The binder covers a surface of β-strands and adjoining loops on a putative transcriptional regulator from Actinomycetes. Proline, isoleucine, valine and phenylalanine form a nonpolar patch there, bordered by glutamates and arginines. The binder, a 71-residue helical miniprotein, meets it with its second and third helices and the following loop.

Target sequence: MGGFGPLERVVMDIVWDAAEPVTVRAVTEALDDRDLAYTTISTVLQKLFDKGWLERERIGRVWFYRAAVGRSDYAARVMHEALHESGGTRSTLLRFVDAMSDEEARMLRDLLSDGGGREDRGDSGDGGYSGGGRP

Starting binder sequence: MSIEEMVKRVEKVLKKYLKEKEWEAIIEVARKYAGGSAEKFLRNVKHFLRVMAEDGELDKEIVKKILKELE

Co-folded model of the target and the binder:
Amino acid sequence: MGGFGPLERVVMDIVWDAAEPVTVRAVTEALDDRDLAYTTISTVLQKLFDKGWLERERIGRVWFYRAAVGRSDYAARVMHEALHESGGTRSTLLRFVDAMSDEEARMLRDLLSDGGGREDRGDSGDGGYSGGGRP
Amino acid sequence: MSIEEMVKRVEKVLKKYLKEKEWEAIIEVARKYAGGSAEKFLRNVKHFLRVMAEDGELDKEIVKKILKELE
Repeated sequence: MGGFGPLERVVMDIVWDAAEPVTVRAVTEALDDRDLAYTTISTVLQKLFDKGWLERERIGRVWFYRAAVGRSDYAARVMHEALHESGGTRSTLLRFVDAMSDEEARMLRDLLSDGGGREDRGDSGDGGYSGGGRP
Repeated sequence: MSIEEMVKRVEKVLKKYLKEKEWEAIIEVARKYAGGSAEKFLRNVKHFLRVMAEDGELDKEIVKKILKELE
């Protein structure tokens, strides 16, 4: 997995699941293990921000964090990185597709045949696969 | 209610109690995360106020008054 270390992933999941921007304290409290130091969580949040996974805003002396990259966009980046590093993009894609259920394979096929997400025009301007091609 | 109407409503309330730098920052960040939703904007404002009171950045009694006026 080319994205996150174990603690980074746990923290990202908390941020992705939060309804509102979170503070270091909120993330620290959200973890079942309160033995983790505040400064440890602060460092992880800063690293994730520096890497571009989080945005942050300061109100007074309090930093509020939220995801800069959504869960689906993160997943897409990880998939692209794995393809790039495999050295055999075609063979890797074949294995990926072979592992899919028939329904998932049909969904992918529809997306690639330019189901409505062709981006032929503005209503498909998403930064990834277009949902409009879905049957 | 539109987000623009909600922003003006919240601004009027916050101005009574908070310094310009404080209420501008709260509104700016709350709006940025709201995605155009007045409901989300108000929820964000209340969230930031509660957190800042818990952290000691804002007076808890002042925040209680603000939250009551925003009900």

Every effect reported here rests on the computed assessment of a predicted complex, so neither structures nor outcomes are measured. Each design is compared with the parent sequence, the best one up to that point.

## Design 1: Ala25Gly

With Ala25Gly, the predicted association with the target deteriorates. Both residues, in binder helix 2, only graze target Ile59. Elsewhere, binder Tyr33 loses target Pro21, while binder Glu57 gains contact with target Gly60. Glycine may destabilize the helix, and the substitution is discarded.

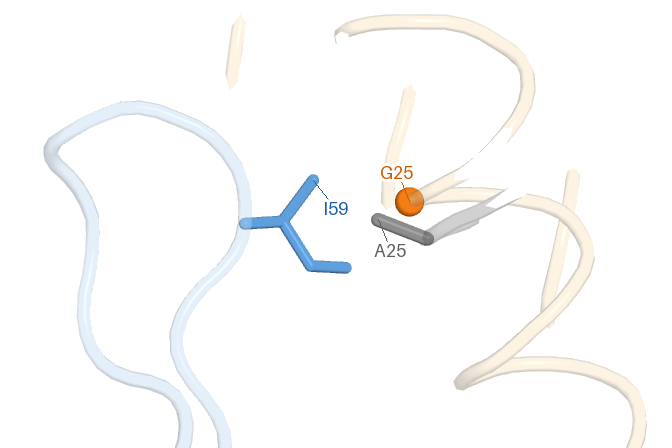
Ala25Gly beside target Ile59, with the old side chain in gray, the new in orange and the target in blue. Only one of the repeated predictions is pictured each time, with dashes for its possible hydrogen bonds; some don't hold up in repeat predictions, and the text doesn't count them.

## Design 2: Glu57Lys

Within the binder, Glu57Lys greatly decreases predicted affinity. The parent's loop glutamate lies against target Arg61 and Val62, forming a salt bridge with the arginine and a hydrogen bond to its backbone. The lysine variant cannot be placed reliably, plausibly because a positive charge now faces Arg61.

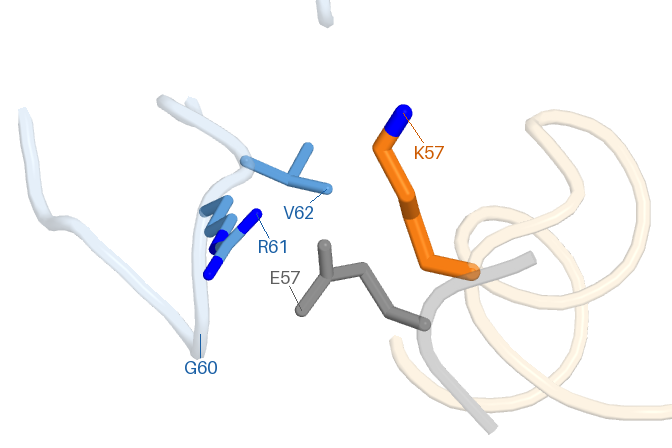
Glu57Lys with target Gly60, Arg61 and Val62.

## Design 3: Val29Glu

Due to Val29Glu, the modelled interaction is severely undermined. Valine in binder helix 2 rests against target Glu57 and Ile59, whereas the variant has no dependable binding geometry. A carboxylate is probably ill suited to a site between an acidic and a hydrophobic side chain.

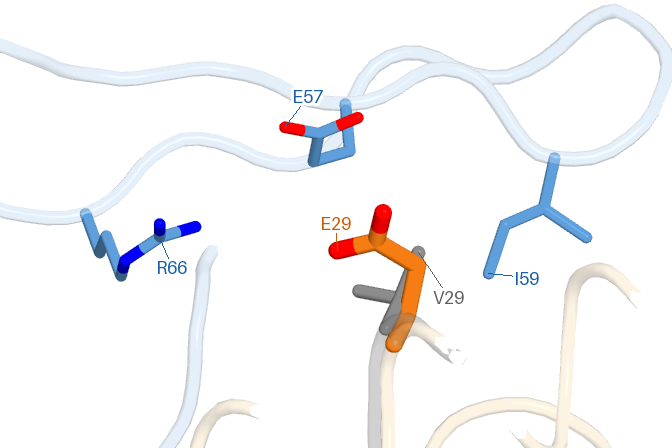
Val29Glu with target Glu57, Ile59 and Arg66.

## Design 4: Phe48Trp

Phe48Trp is evaluated next, and the result is predicted to bind far more loosely than the parent sequence. Phenylalanine in binder helix 3 sits on target Pro21, Ile59 and Phe64. With tryptophan the complex becomes uncertain, suggesting that the larger indole does not fit this nonpolar site.

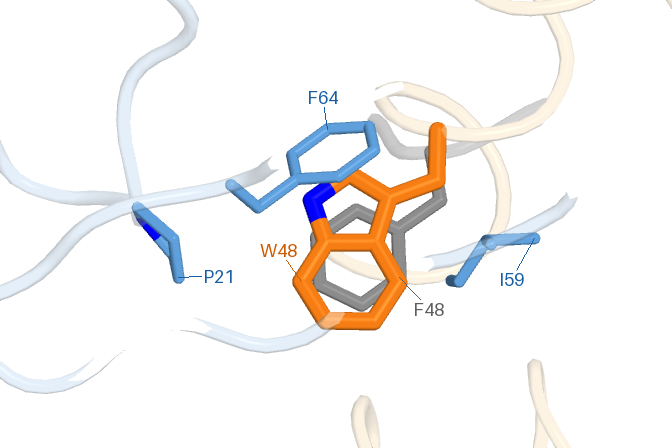
Phe48Trp with target Pro21, Ile59 and Phe64.

## Design 5: Ala25Ser/Glu57Lys

For Ala25Ser/Glu57Lys, the computed binding outlook is negative. In the parent, Ala25 brushes target Ile59 and Glu57 pairs with target Arg61, but the variant yields no trustworthy arrangement. Charge repulsion is again plausible. The penalty is milder than for Glu57Lys alone, which the contacts do not explain, and the starting sequence remains the parent.

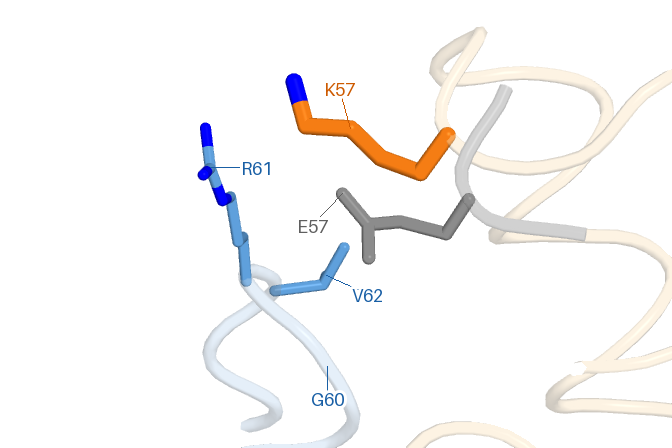
The Glu57Lys substitution of this pair, with target Gly60, Arg61 and Val62.

## Design 6: Met52Leu

With Met52Leu, the predicted association improves. Methionine in binder helix 3 contacts only target Ile59, while leucine also reaches target Val62 and Phe64. Binder Glu54 gains a salt bridge to target Arg25 as well. The branched, less flexible side chain may fit the nonpolar patch more closely. Met52Leu enters the parent sequence.

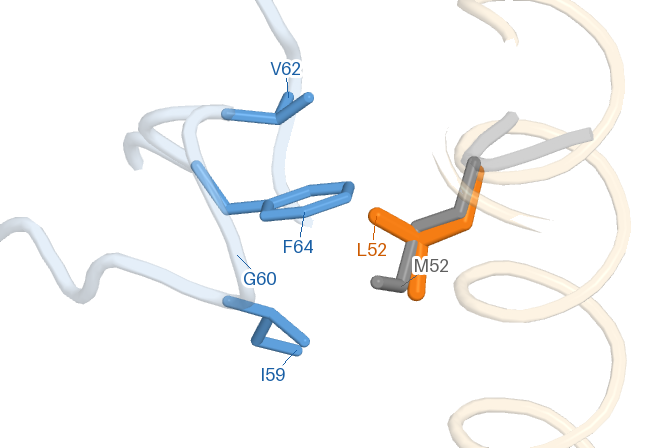
Met52Leu with target Ile59, Gly60, Val62 and Phe64.

## Design 7: Glu20Lys

Within the binder, Glu20Lys leaves predicted affinity essentially unaltered. Neither residue at this helix 2 position makes a persistent contact with the target, which probably explains why charge reversal is tolerated. The substitution is not retained.

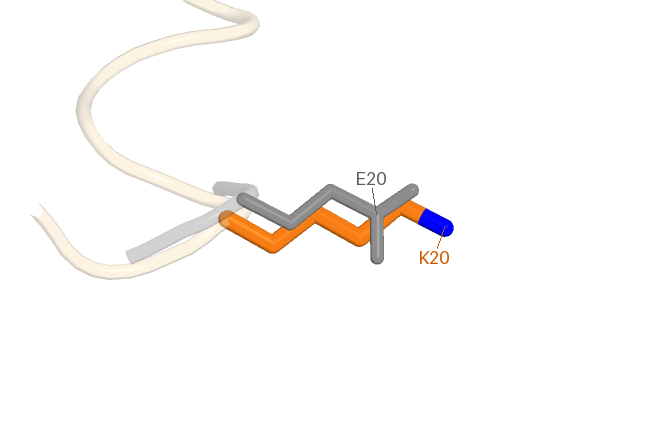
Binder Glu20Lys, with no target residue near enough to be drawn.

## Design 8: Tyr33Leu/His47Glu

Due to Tyr33Leu/His47Glu, the modelled interaction is strongly undermined. Leucine keeps the tyrosine's contacts with target Pro21, Glu57 and Arg66. Glutamate, like histidine, touches target Glu20, but it brings like charges together and loses the hydrogen bond to the target Pro21 backbone. Binder Leu52 also leaves target Phe64, and binder Glu57 loses its hydrogen bond to the target Arg61 backbone. Repulsion is a plausible cause, although neither substitution is tested alone. Both are discarded.

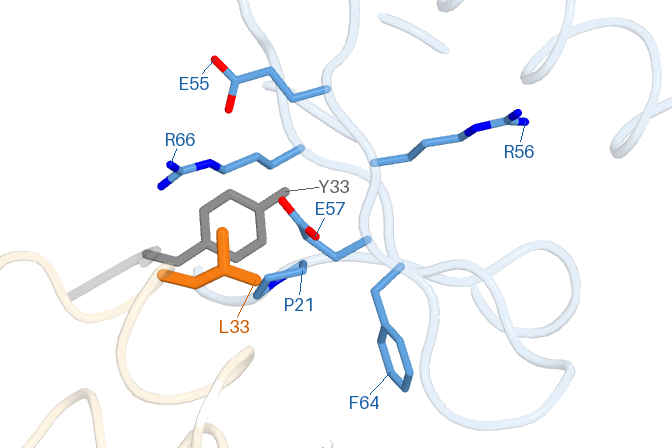
Tyr33Leu amid target residues including Pro21, Glu57 and Arg66.

## Design 9: Val29Arg/Glu57Gln

The Val29Arg/Glu57Gln design is predicted to be a looser binder than the parent sequence. Arginine retains the valine's contacts with target Glu57 and Ile59, adding a salt bridge to the former and a hydrogen bond to the target Arg58 backbone. Glutamine keeps the bond to the target Arg61 backbone and touches target Gly60, but gives up the salt bridge with Arg61. Binder Leu52 loses target Phe64. The new polar contacts apparently fail to offset the costs of the pair, and neither substitution is kept.

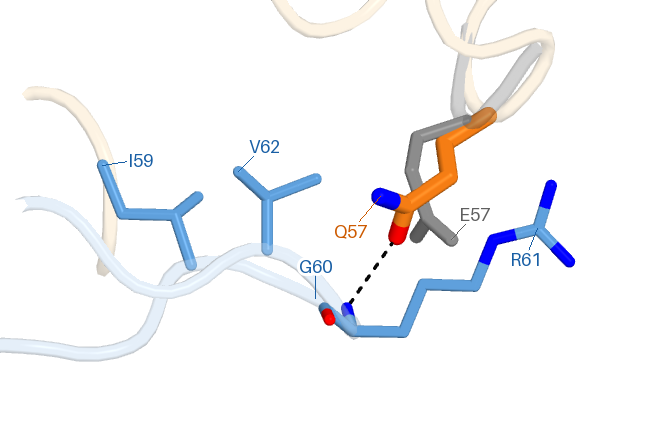
Glu57Gln with target Ile59 to Val62, the old binder being superposed on the new pose.

## Design 10: Ile26Lys

For Ile26Lys, the computed binding outlook is unfavorable. Isoleucine in binder helix 2 scarcely reaches target Ile59, whereas lysine lies against it. Meanwhile, binder Leu52 loses target Phe64, and binder Glu54 loses its salt bridge to target Arg25. A charge beside the nonpolar patch may disturb how the helices sit, and Ile26 stays.

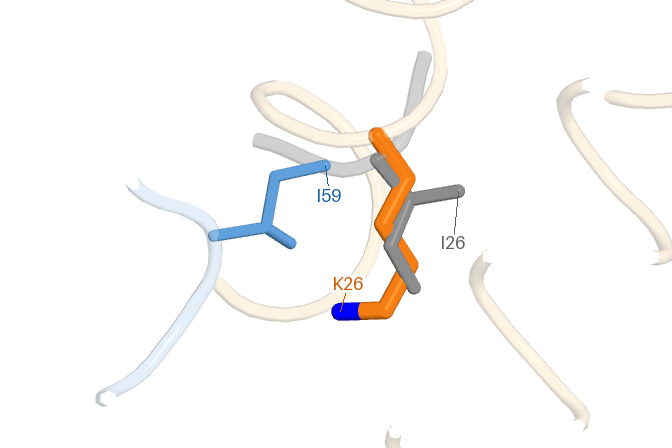
Ile26Lys with target Ile59.

## Design 11: Phe48His

With Phe48His, the predicted association deteriorates. Histidine still meets target Ile59 and Phe64 but no longer Pro21. Taken with the tryptophan result, this suggests that the site favors a nonpolar ring of phenylalanine's size. The parent sequence is unchanged.

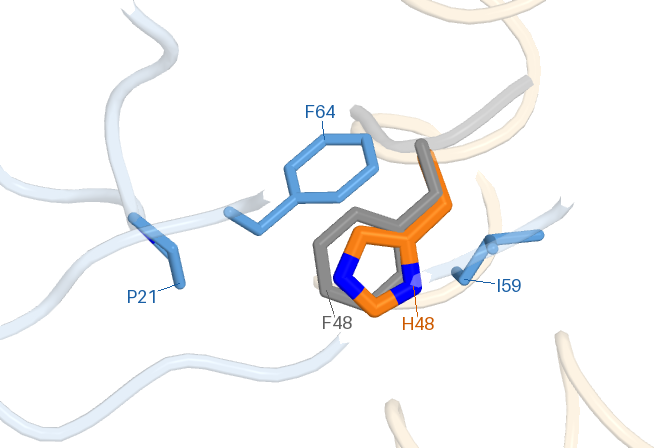
Phe48His with target Pro21, Ile59 and Phe64.

## Design 12: Asn44Tyr/Asp55Trp

Within binder helix 3, Asn44Tyr/Asp55Trp increases predicted affinity. Tyrosine settles against target Glu20 and Pro21, which asparagine only skims. Tryptophan trades the aspartate's salt bridge with target Arg25 for packing against target Thr23 and Arg25, and keeps contact with Val62. Binder Tyr33 gains backbone-mediated hydrogen bonds with target Glu57 and Arg66, while binder Leu52 loses target Phe64. Broader surface coverage may explain the gain, but neither substitution can be credited individually. Both are carried forward.

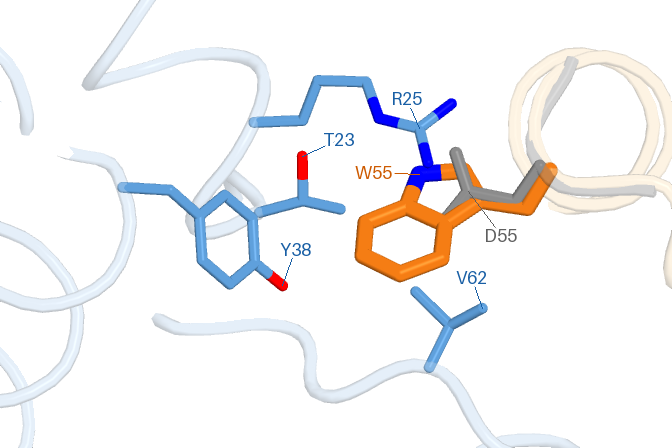
Asp55Trp with target Thr23, Arg25, Tyr38 and Val62.

## Design 13: Trp55Tyr

After Trp55Tyr, the modelled interaction is essentially undisturbed. Tyrosine preserves the contacts with target Thr23, Arg25 and Val62 and adds a hydrogen bond to Thr23. That bond may merely replace one to water. The parent sequence keeps Trp55.

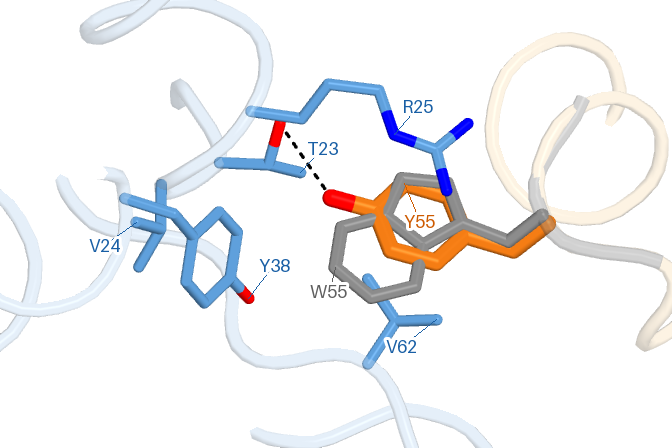
Trp55Tyr with target Thr23, Val24, Arg25, Tyr38 and Val62.

## Design 14: Tyr33Trp

Tyr33Trp is evaluated next, and the result is predicted to bind more tightly than the parent sequence. Tryptophan retains target Pro21, Glu57 and Arg66 and extends its packing to target Glu55, Arg56 and Phe64. The hydrogen bond from the binder backbone to Arg66 persists. The tyrosine's bonds to the target Glu57 and Phe64 backbones disappear, as does packing of binder Lys32 against target Glu57. A nonpolar aromatic face thus appears more useful here than a hydroxyl. Tyr33Trp joins the parent sequence.

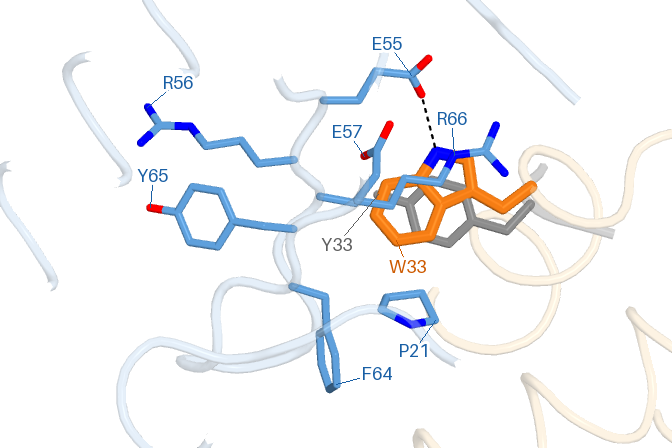
Tyr33Trp with target Pro21, Glu55 to Glu57 and Phe64 to Arg66.

## Design 15: Trp33Phe/Trp55Ala

For Trp33Phe/Trp55Ala, the computed binding outlook is neutral. Phenylalanine keeps target Pro21, Glu57 and Arg66, including the backbone hydrogen bond, but loses target Glu55, Arg56 and Phe64. Alanine gives up target Arg25 and hardly reaches Val62. The contacts do not explain why these losses are tolerated, and the pair is not adopted.

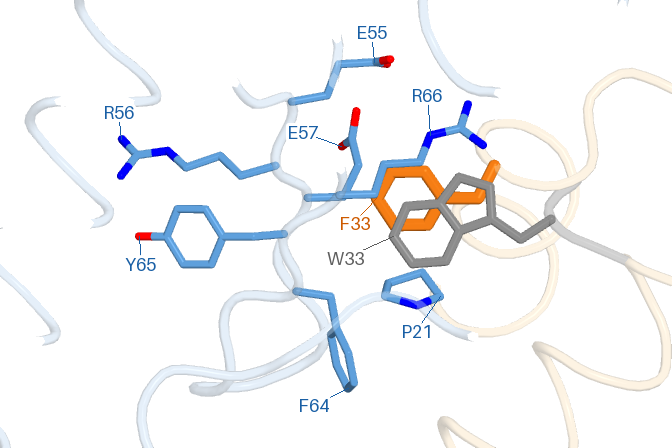
Trp33Phe amid target residues including Pro21, Glu57, Phe64 and Arg66.

## Design 16: Trp55Lys/Glu57Gln

With Trp55Lys/Glu57Gln, the predicted association holds. Lysine keeps contact with target Val62 but places a like charge near target Arg25, where tryptophan packs. Glutamine reproduces the glutamate's contacts with target Gly60 and Arg61, including the backbone hydrogen bond. In this parent the glutamate has no salt bridge to lose, which may explain its tolerance of a neutral amide. Neither substitution is retained.

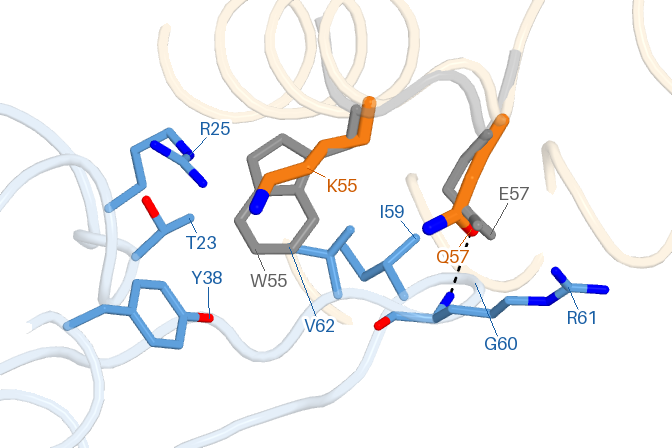
Trp55Lys/Glu57Gln amid target residues including Arg25, Gly60, Arg61 and Val62.

## Features the predictions favor

Design 14 is the best overall, carrying Tyr33Trp/Asn44Tyr/Met52Leu/Asp55Trp. Its interface is modelled with confidence, and its predicted binding is far better than that of the starting sequence.

Final binder sequence: MSIEEMVKRVEKVLKKYLKEKEWEAIIEVARKWAGGSAEKFLRYVKHFLRVLAEWGELDKEIVKKILKELE

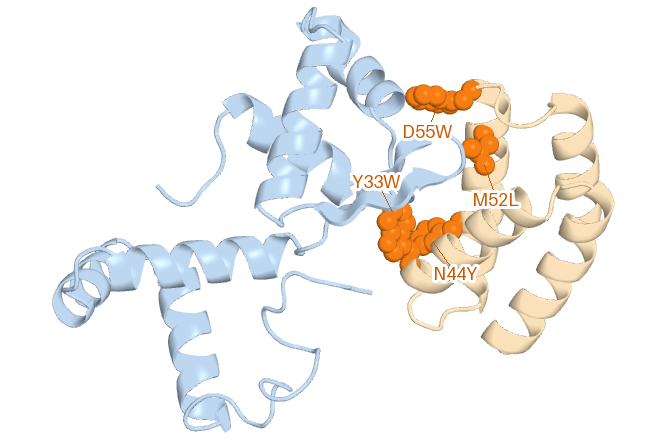
The final complex, with the target in pale blue, the binder in pale orange and side chains that differ from the start as orange spheres.

The predictions favor a closely fitted nonpolar center, in which binder Val29, Phe48, Val51 and Leu52 together cover target Pro21, Ile59, Val62 and Phe64. Leucine outperforms methionine at binder position 52, and tryptophan outperforms tyrosine at 33, where phenylalanine is also tolerated alongside Trp55Ala.

At the rim, binder Arg43, Tyr44 and His47 engage the target's Glu20–Pro21 loop, and binder Lys32 pairs with target Glu57. Binder position 57 bonds to the target Arg61 backbone through either glutamate or glutamine. Tyr44 and Trp55 are favorable as a pair, although position 55 appears permissive, accepting tyrosine and, in combined designs, alanine or lysine.

The predictions disfavor a larger or more polar ring at binder position 48, glycine at 25, lysine at 26 or 57 and glutamate at 29. Arginine at 29, leucine at 33 and glutamate at 47 are also suspect, though on the evidence of paired substitutions only.